# Mutating a small helical binder for a CGNR zinc finger protein

The target is a CGNR zinc finger domain-containing protein from the bacterium Acidipropionibacterium, and the sequence used here may be one domain of it.

Target sequence: MEFENVSGNLALDLLATLWWRRDRPRDLLAGPADVESWASSVGVRLTDAMSVDDLEDVVALRELIYRECARRLAGQIPALAPIADRHSEIASLLEIARNPPTWPQLDTAGRLHQSGPATALQSLVARSALELLDGPDAARIRECGSPRCTRLFIDRSRGKRVWCGMSTCGNREKAARWRARHPASTRA

The site combines helices and loops. Asp53, Glu56, Asp57 and Glu63 give it acidic ground, Arg21, Arg22, Arg67 and Arg86 supply positive charge, and Pro25, Ala30, Val59, Leu80 and Ile83 offer nonpolar surface.

The binder is a 68-residue helical minibinder. Its helices 1 and 2 make most of the contacts, and the end of helix 4 adds a few.

Starting sequence: MSPIKRVLKIFRKRVKDEKIRAQMRARLYSALDYGDPPLEEALKRFKEKGITDEELEEIRKAIEEAWR

Here is the predicted structure of the unmutated complex.
């Protein structure tokens, strides 16, 4: 299972583990091993084995963050209108963030990574969400422009970034736009 | 405990296959956040996976709390 951690923020990268939220969704976090793999992909080494309870906590945190982001985007994205009247999730994020976060550590290759138990991972993610939502990048959160994709990312390009990433949605959409401009060229 | 976490625990009690639980969870979120599929259609699918009528009512209550 491949994680595309291209959103520009750790919390938004966690949100991207549930694909296609509005159309036959796929949750990449099926079991504890999937959370361990995602954590590794974002530079976090878990110090303890992930339990099913830990999985459920991470998934709950992911959806709590998603609802808060989606509530704020509801005025811009018609599909999010049902979420518009949700209460704020900030108090819940603050409670999770009170736990000690991960700590830096060197691996055998001399590269820095984050280390800690599952509660520290959750705190790190919640802190990333709070910092995003309390800072200037909150106004730069966008949903991917690809029709089925629901990934959120930070657009620091003043509106120029349309897709969550070039390796999947960006290249696919550019190819589709080229074919639409050149319909005769695709028949050969 | 968050209302969503309570729903996940009901899924874990009745459905042991983690990939099937992940599918159930993903459909629940779509119904909750967007109303598509309609929530009652998602609950009907959960019943097909072994969720009891009593547990479906607990899920409905948890969802109502999540929207409060």
């Amino acid at each position: 299972m491949e994680f595309e951690n291209v959103s520009g923020n750790l919390a938004l990268d966690l949100l991207a583990t549930l694909w296609w939220r509005r159309d036959r969704p796929r949750d990449l976090l099926a079991g504890p091993a999937d959370v361990e793999s995602w954590a590794s992909s974002v530079g976090v080494r878990l110090t303890d084995a992930m339990s099913v309870d830990d999985l459920e906590d991470v998934v709950a945190l992911r959806e709590l963050i998603y609802r808060e982001c989606a509530r704020r985007l509801a005025g811009q994205i018609p599909a999010l209108a049902p979420i518009a009247d949700r209460h704020s999730e900030i108090a819940s994020l603050l409670e999770i963030a009170r736990n000690p976060p991960t700590w830096p550590q060197l691996d055998t290759a001399g590269r820095l990574h984050q280390s800690g138990p599952a509660t520290a991972l959750q705190s790190l993610v919640a802190r990333s969400a709070l910092e995003l939502l309390d800072g200037p990048d909150a106004a730069r959160i966008r949903e991917c422009g690809s029709p089925r994709c629901t990934r959120l990312f930070i657009d620091r390009s003043r509106g120029k970034r349309v897709w969550c990433g070039m390796s999947t949605c960006g290249n696919r959409e550019k190819a589709a736009r080229w074919r639409a401009r050149h319909p005769a060229s695709t028949r050969a | 405990m968050s209302p969503i976490k309570r729903v996940l625990k009901i899924f874990r009690k009745r459905v042991k296959d983690e990939k099937i639980r992940a599918q159930m969870r993903a459909r629940l979120y779509s119904a909750l956040d967007y109303g598509d599929p309609p929530l009652e259609e998602a609950l009907k699918r959960f019943k097909e996976k072994g969720i009891t009528d009593e547990e479906l009512e607990e899920i409905r209550k948890a969802i109502e709390e999540a929207w409060r």

The structures and binding effects described here are all computed predictions; none has been measured. Each mutant is compared with the baseline, meaning the best design so far, and replaces it only if it is predicted to be better.

## 1. Asp33Gly

What happens when Asp33, on helix 2, loses its side chain?

Result: the edit is predicted to be harmless, and the baseline stays. Asp33 touches the target's Ile83 but also sits near Glu63, another negative charge. Gly33 keeps only a slight contact with Ile83. Losing a contact and a repulsion together may roughly cancel out.

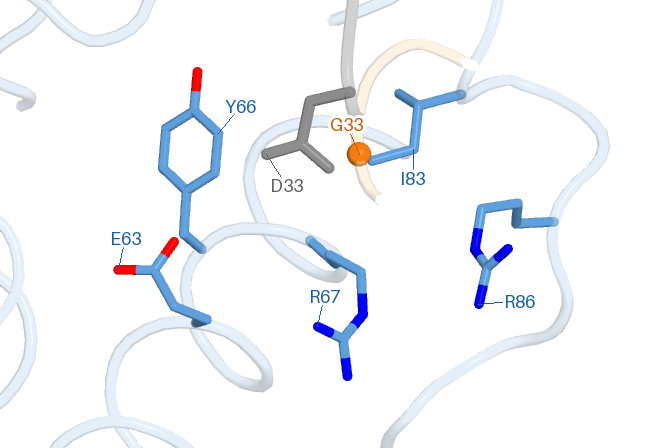
Asp33Gly, with the old side chain in gray, the new one in orange and target residues Glu63, Tyr66, Arg67, Ile83 and Arg86 in blue. Dashes in these pictures mark polar contacts in a single prediction; the description keeps to bonds found in a majority of the models.

## 2. Arg27Met

Does a long nonpolar side chain suit position 27 of helix 2, where the binder has arginine?

Result: the edit is predicted to be helpful, and Met27 joins the baseline. Both side chains only graze the target's Pro25, so direct contact explains little. Nearby, Ser30 now reaches Pro25, and Asp33 trades Ile83 for Leu80 and a backbone-to-backbone hydrogen bond with Ala81. Uncharged methionine may simply be more at ease beside proline.

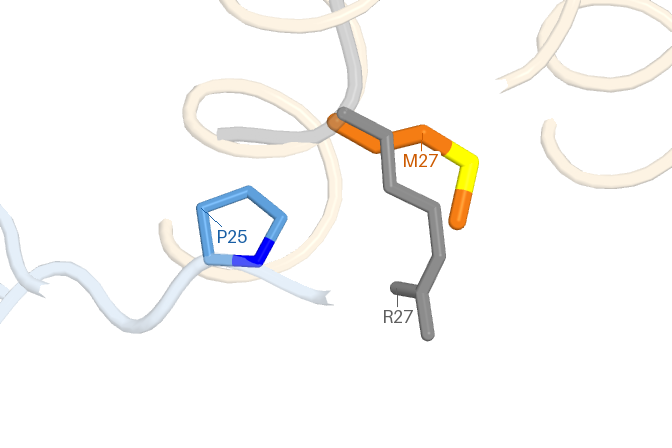
Arg27Met beside the target's Pro25.

## 3. Lys5Glu

Can the charge at position 5, on helix 1, be reversed?

Result: predicted affinity is about the same, so the baseline keeps Lys5. That lysine forms a salt bridge with the target's Asp57 and touches Ala60; Glu5 does neither. Elsewhere, Asp33 gains a salt bridge with the target's Arg86 but loses its contacts with Leu80 and Ala81. The new salt bridge may offset the lost one.

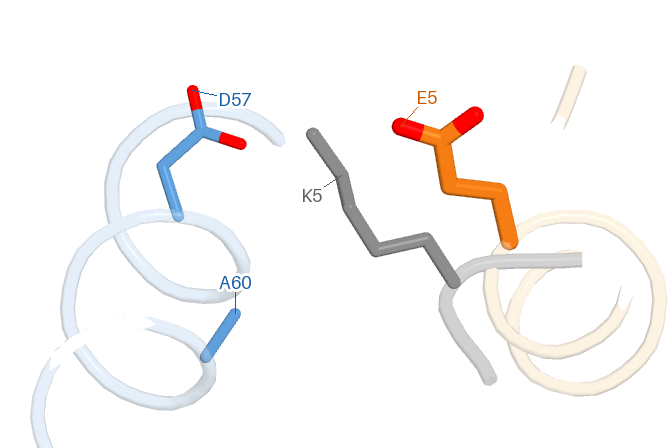
Lys5Glu near the target's Asp57 and Ala60.

## 4. Arg25Glu + Tyr29Glu

How does helix 2 cope with two new negative charges?

Result: the pair is predicted to be strongly harmful, and the baseline stays. Arg25 forms a salt bridge with the target's Asp27 and a hydrogen bond to the backbone of Leu29, while Tyr29 lies against Glu63. The mutant's modelled pose is too uncertain to read new contacts. Glutamates near Asp27 and Glu63 would be expected to repel them, though the two edits can't be separated.

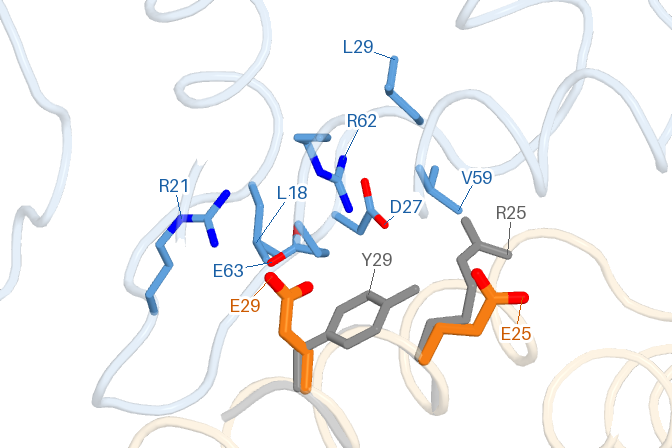
Arg25Glu and Tyr29Glu, laid onto the earlier pose, near target residues Asp27, Leu29, Val59 and Glu63.

## 5. Asp33Asn

What if Asp33 keeps its shape but loses its charge?

Result: this edit is predicted to be harmless, and Asp33 stays in the baseline. Asn33 gives up the contacts with the target's Leu80 and Ala81 and touches Arg67 instead. The pose shifts, and Ser30 loses its hydrogen bond to the backbone of Arg21. Relief from the negative charge of Glu63 may compensate.

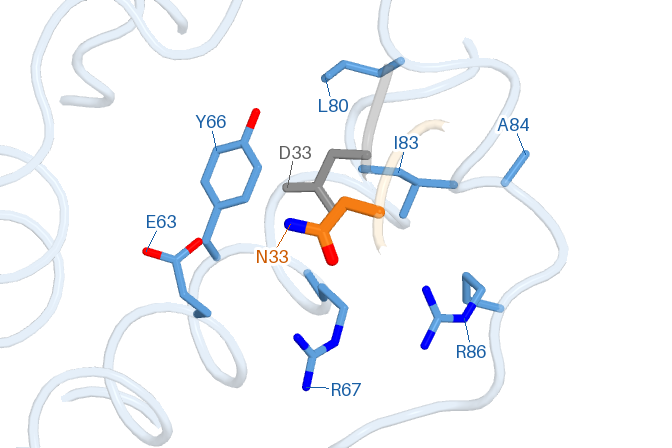
Asp33Asn among target residues Glu63, Arg67, Leu80 and Arg86.

## 6. Ser30His + Lys49Gln

Is there room for a larger side chain at position 30, paired with a neutral one at position 49 on helix 3?

Result: the pair is predicted to be helpful, and both edits enter the baseline. Ser30 bonds to the backbone of the target's Arg21 and touches Pro25; His30 only grazes Arg21 and Arg22. Position 49 has no lasting contact either way. The pose shifts, bringing Arg25 against Val59 but costing Lys9 and Arg12 their salt bridges with Asp53. These contacts don't clearly explain the gain.

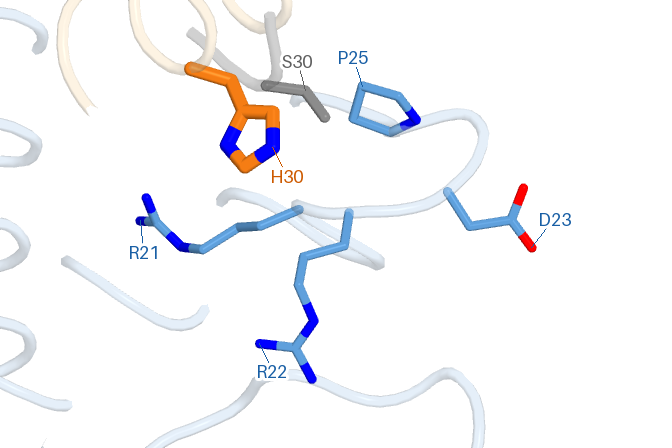
Ser30His near target residues Arg21, Arg22 and Pro25.

## 7. Arg12Ser

How much does Arg12, on helix 1, matter?

Result: predicted affinity barely changes, and the baseline keeps Arg12. The arginine touches the target's Val52 and forms a salt bridge with Glu56, whereas the short Ser12 reaches neither. That salt bridge probably contributes little overall.

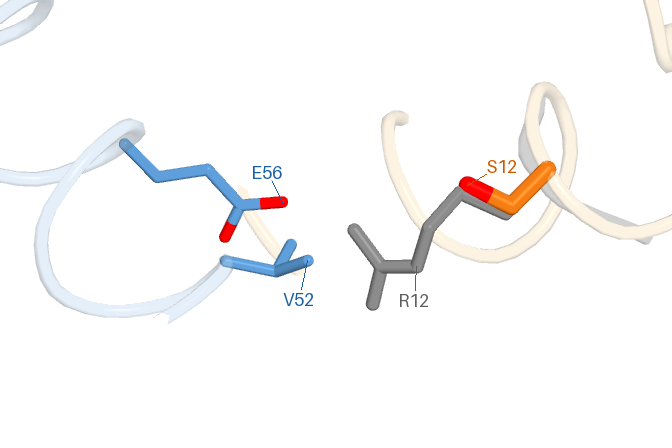
Arg12Ser near the target's Val52 and Glu56.

## 8. Leu8Arg + Arg25Gln + Asp33Asn

Can a new positive charge on helix 1 accompany the loss of two charges on helix 2?

Result: predicted affinity is far lower, and the baseline stays. Arg8 does gain a salt bridge with the target's Glu56 and contact with Val59. But Gln25 loses everything Arg25 held, including the salt bridge with Asp27, and Glu18 loses Ala30 and Gly31 as the pose shifts. The lost charge at position 25 is a plausible cause, not an isolated one.

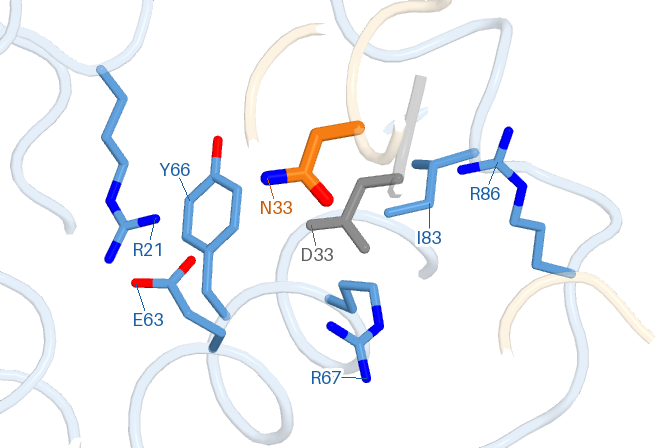
Asp33Asn, one of the three edits, near target residues Glu63, Tyr66, Arg67 and Arg86.

## 9. Gln23Thr + Met24Leu + Leu32Tyr

What do three edits along helix 2 do together, one of them adding an aromatic ring?

Result: the trio is predicted to be helpful, and all three edits join the baseline. Position 23 still only grazes the target's Pro25, and position 24 touches nothing. Tyr32 lies against Arg67, replacing a hydrogen bond from the backbone of Leu32 to Arg86. Tyr34 also gains a hydrogen bond to the backbone of Pro78. An aromatic ring beside an arginine is a favorable pairing, which may help.

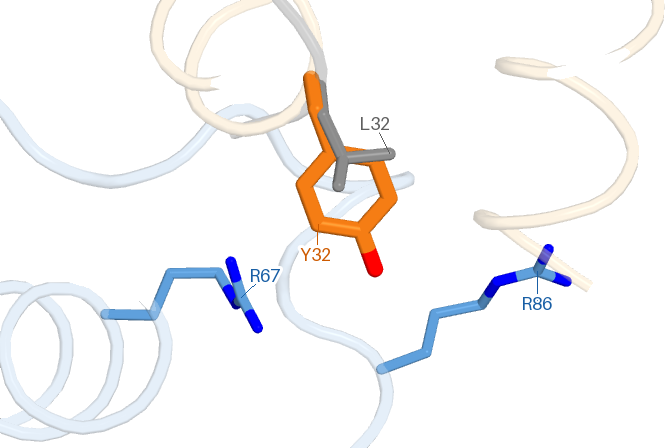
Leu32Tyr near the target's Arg67 and Arg86.

## 10. Leu8Lys + Ala22Gly + Arg25His

Do smaller or differently charged side chains work at these three contact positions?

Result: the trio is predicted to be strongly harmful, and the baseline stays. It disturbs Leu8 against the target's Glu56, Ala22 against Asp27 and Ala30, and Arg25 with its salt bridge to Asp27. The new pose is too uncertain to show what replaces them. Histidine, shorter and often uncharged, is a weaker partner for Asp27, but the edits share the blame.

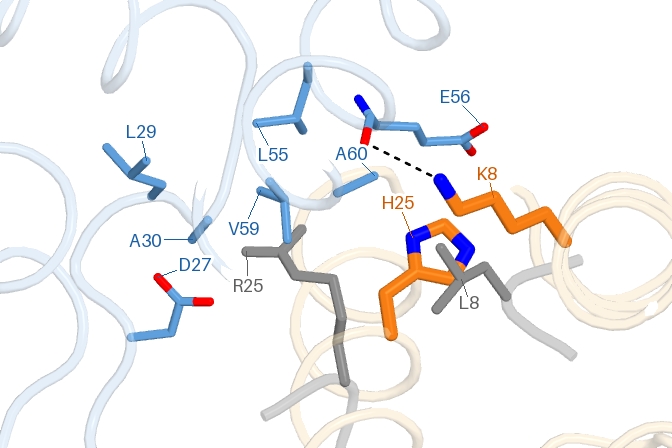
Leu8Lys and Arg25His near target residues Asp27, Leu29, Glu56 and Val59.

## 11. Ala22Leu + Asp33Glu + Arg68Thr

Can positions 22 and 33 take longer side chains while the tail residue 68 shrinks?

Result: predicted affinity falls sharply, and the baseline stays. Leu22 keeps the target's Ala30 but loses Asp27. Glu33 keeps the salt bridge with Arg67 but loses Leu80 and Ala81. Residue 68 makes only slight contact before and after. The pose shifts, and Glu18 leaves Ala30 and Gly31. Leucine's extra bulk may crowd this close contact.

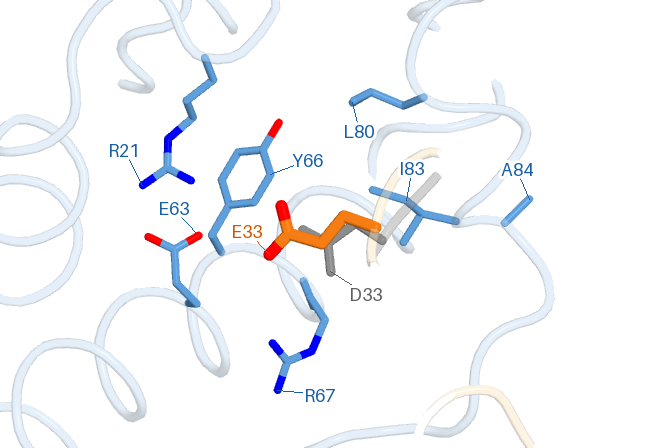
Asp33Glu near target residues Glu63, Tyr66, Arg67 and Leu80.

## 12. Lys5Tyr + Glu18Trp

Do two large aromatic side chains find a place on this surface?

Result: the pair is predicted to be strongly harmful, and the baseline stays. Tyr5 meets the target's Ala60 and Leu64, and Trp18 covers Gly31, Pro32, Val52 and Leu55. Yet the pose shifts, and Leu8, Arg12 and Ala22 lose contacts with Glu56, Val52 and Ala30. The bulk may gain its contacts at the expense of the original fit.

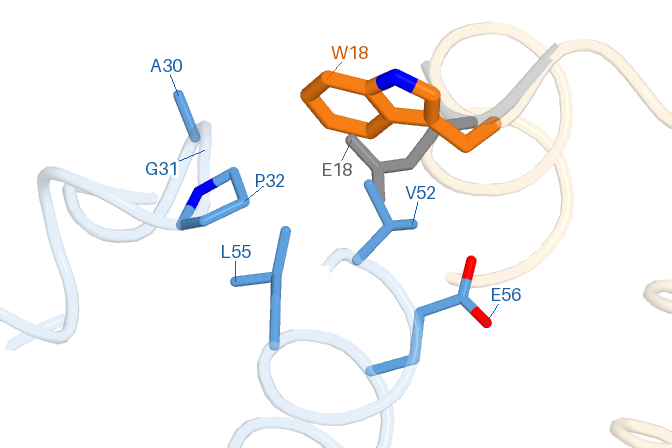
Glu18Trp, with the old binder laid onto the new pose, near target residues Gly31, Pro32, Val52 and Leu55.

## 13. Ala26Trp + Tyr29Lys

What if helix 2 gains a ring at position 26 and swaps one for a positive charge at position 29?

Result: predicted affinity is far lower, and the baseline stays. Ala26 sits against the target's Leu18 and Pro25, and Tyr29 against Val59 and Glu63. The mutant's pose is too uncertain to interpret. Lysine could attract Glu63 but lacks the ring that covers Val59, while tryptophan may be too large for Ala26's place.

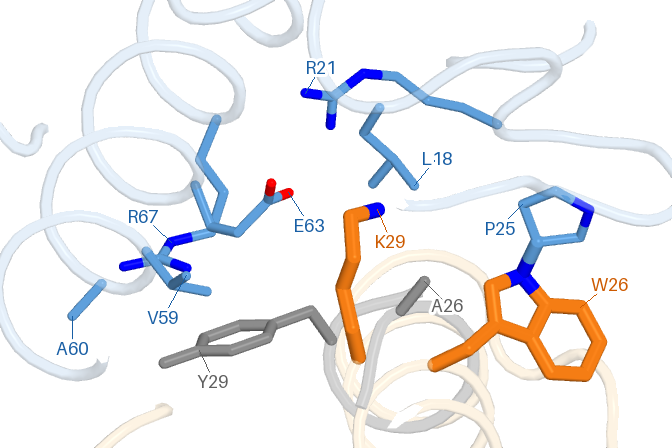
Ala26Trp and Tyr29Lys near target residues Leu18, Pro25, Val59 and Glu63.

## 14. Lys5Ser + Ala22Phe

Does a ring at position 22 work alongside a short polar residue at position 5?

Result: the pair is predicted to be strongly harmful, and the baseline stays. Ser5 loses the salt bridge with the target's Asp57. Phe22 keeps Ala30 and adds Leu55 but loses Asp27, while Glu18 loses Ala30 and Gly31. Phenylalanine's size is a likely problem, though not an isolated one.

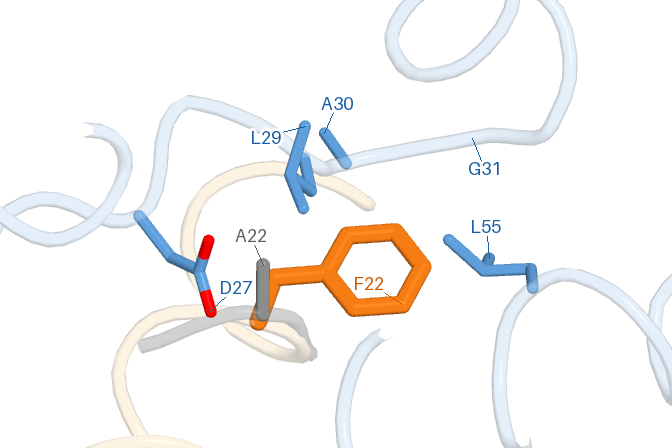
Ala22Phe near target residues Asp27, Ala30, Gly31 and Leu55.

## 15. Thr23Gln + His30Tyr + Trp67Arg

Can three positions around the rim change at once?

Result: the trio is predicted to be harmless, and the baseline stays. Gln23 gains a hydrogen bond to the backbone of the target's Pro25, and Tyr30 still touches Arg22. On helix 4, the binder's Trp67 covers Ile83 and Ala84, while its replacement only grazes Ile83. The new hydrogen bond may balance that loss.

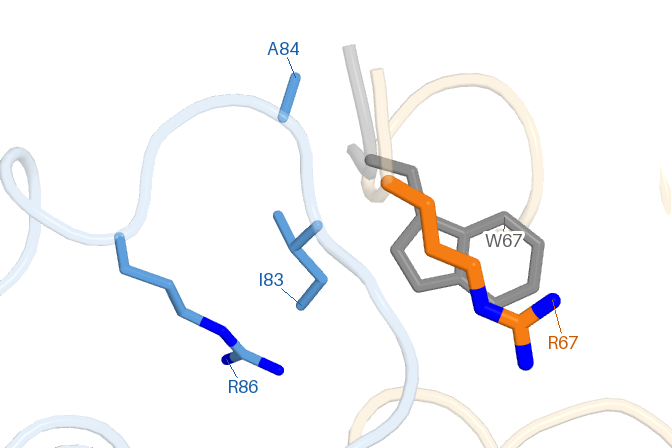
Trp67Arg near target residues Ile83, Ala84 and Arg86.

## 16. Arg25Gln + Arg68Lys

What remains if position 25 stays polar but loses its charge, with a small change at the tail?

Result: the pair is predicted to be strongly harmful, and the baseline stays. Gln25 only grazes the target's Asp27 and Val59, losing the salt bridge and the hydrogen bond to the backbone of Leu29. Arg68 makes only slight contact to begin with, and Lys68 makes none. The loss of charge facing Asp27 is the likelier cause.

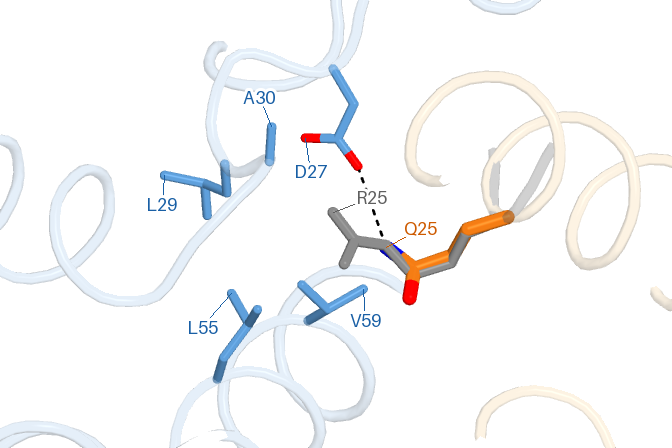
Arg25Gln near target residues Asp27, Leu29 and Val59.

## The final design

The best design is the mutant from trial 9, which carries Gln23Thr, Met24Leu, Arg27Met, Ser30His, Leu32Tyr and Lys49Gln. Its predicted affinity is far higher than that of the starting design.

Final sequence: MSPIKRVLKIFRKRVKDEKIRATLRAMLYHAYDYGDPPLEEALKRFKEQGITDEELEEIRKAIEEAWR

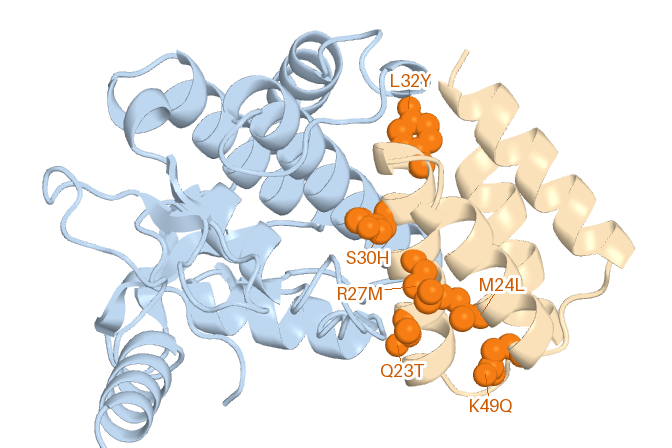
The whole final complex, with the target in pale blue, the binder in pale orange and the side chains that differ from the start as orange spheres.

## What this target wants from a binder

The predictions favor a binder that keeps the core of helix 2 intact. Position 25 wants arginine, facing the target's Asp27, Leu29 and Val59: glutamate, glutamine and histidine all appear in strongly harmful mutants, though always with other edits. Position 29 favors tyrosine against Val59 and Glu63, since neither charge tried there does well.

Position 22 favors alanine. Glycine, leucine and phenylalanine all fall in harmful combinations, so both a gap and extra bulk are suspect. Tryptophan at position 18 or 26 carries the same warning, and new contacts alone don't rescue a mutant. Leu8 is also best left alone, though its edits were never tested singly.

Methionine at position 27 has the clearest support, because it was tried alone. Tyrosine at position 32, near the target's Arg67, and histidine at position 30 come from helpful groups, so their own shares are unknown.

Other positions are more forgiving. Arg12Ser and Lys5Glu are predicted to be harmless despite losing salt bridges, as are glycine and asparagine at position 33 when tried alone. The binder's Trp67 also seems replaceable, at least alongside the edits tested with it. The predictions therefore favor protecting the center of helix 2 and exploring around its edges.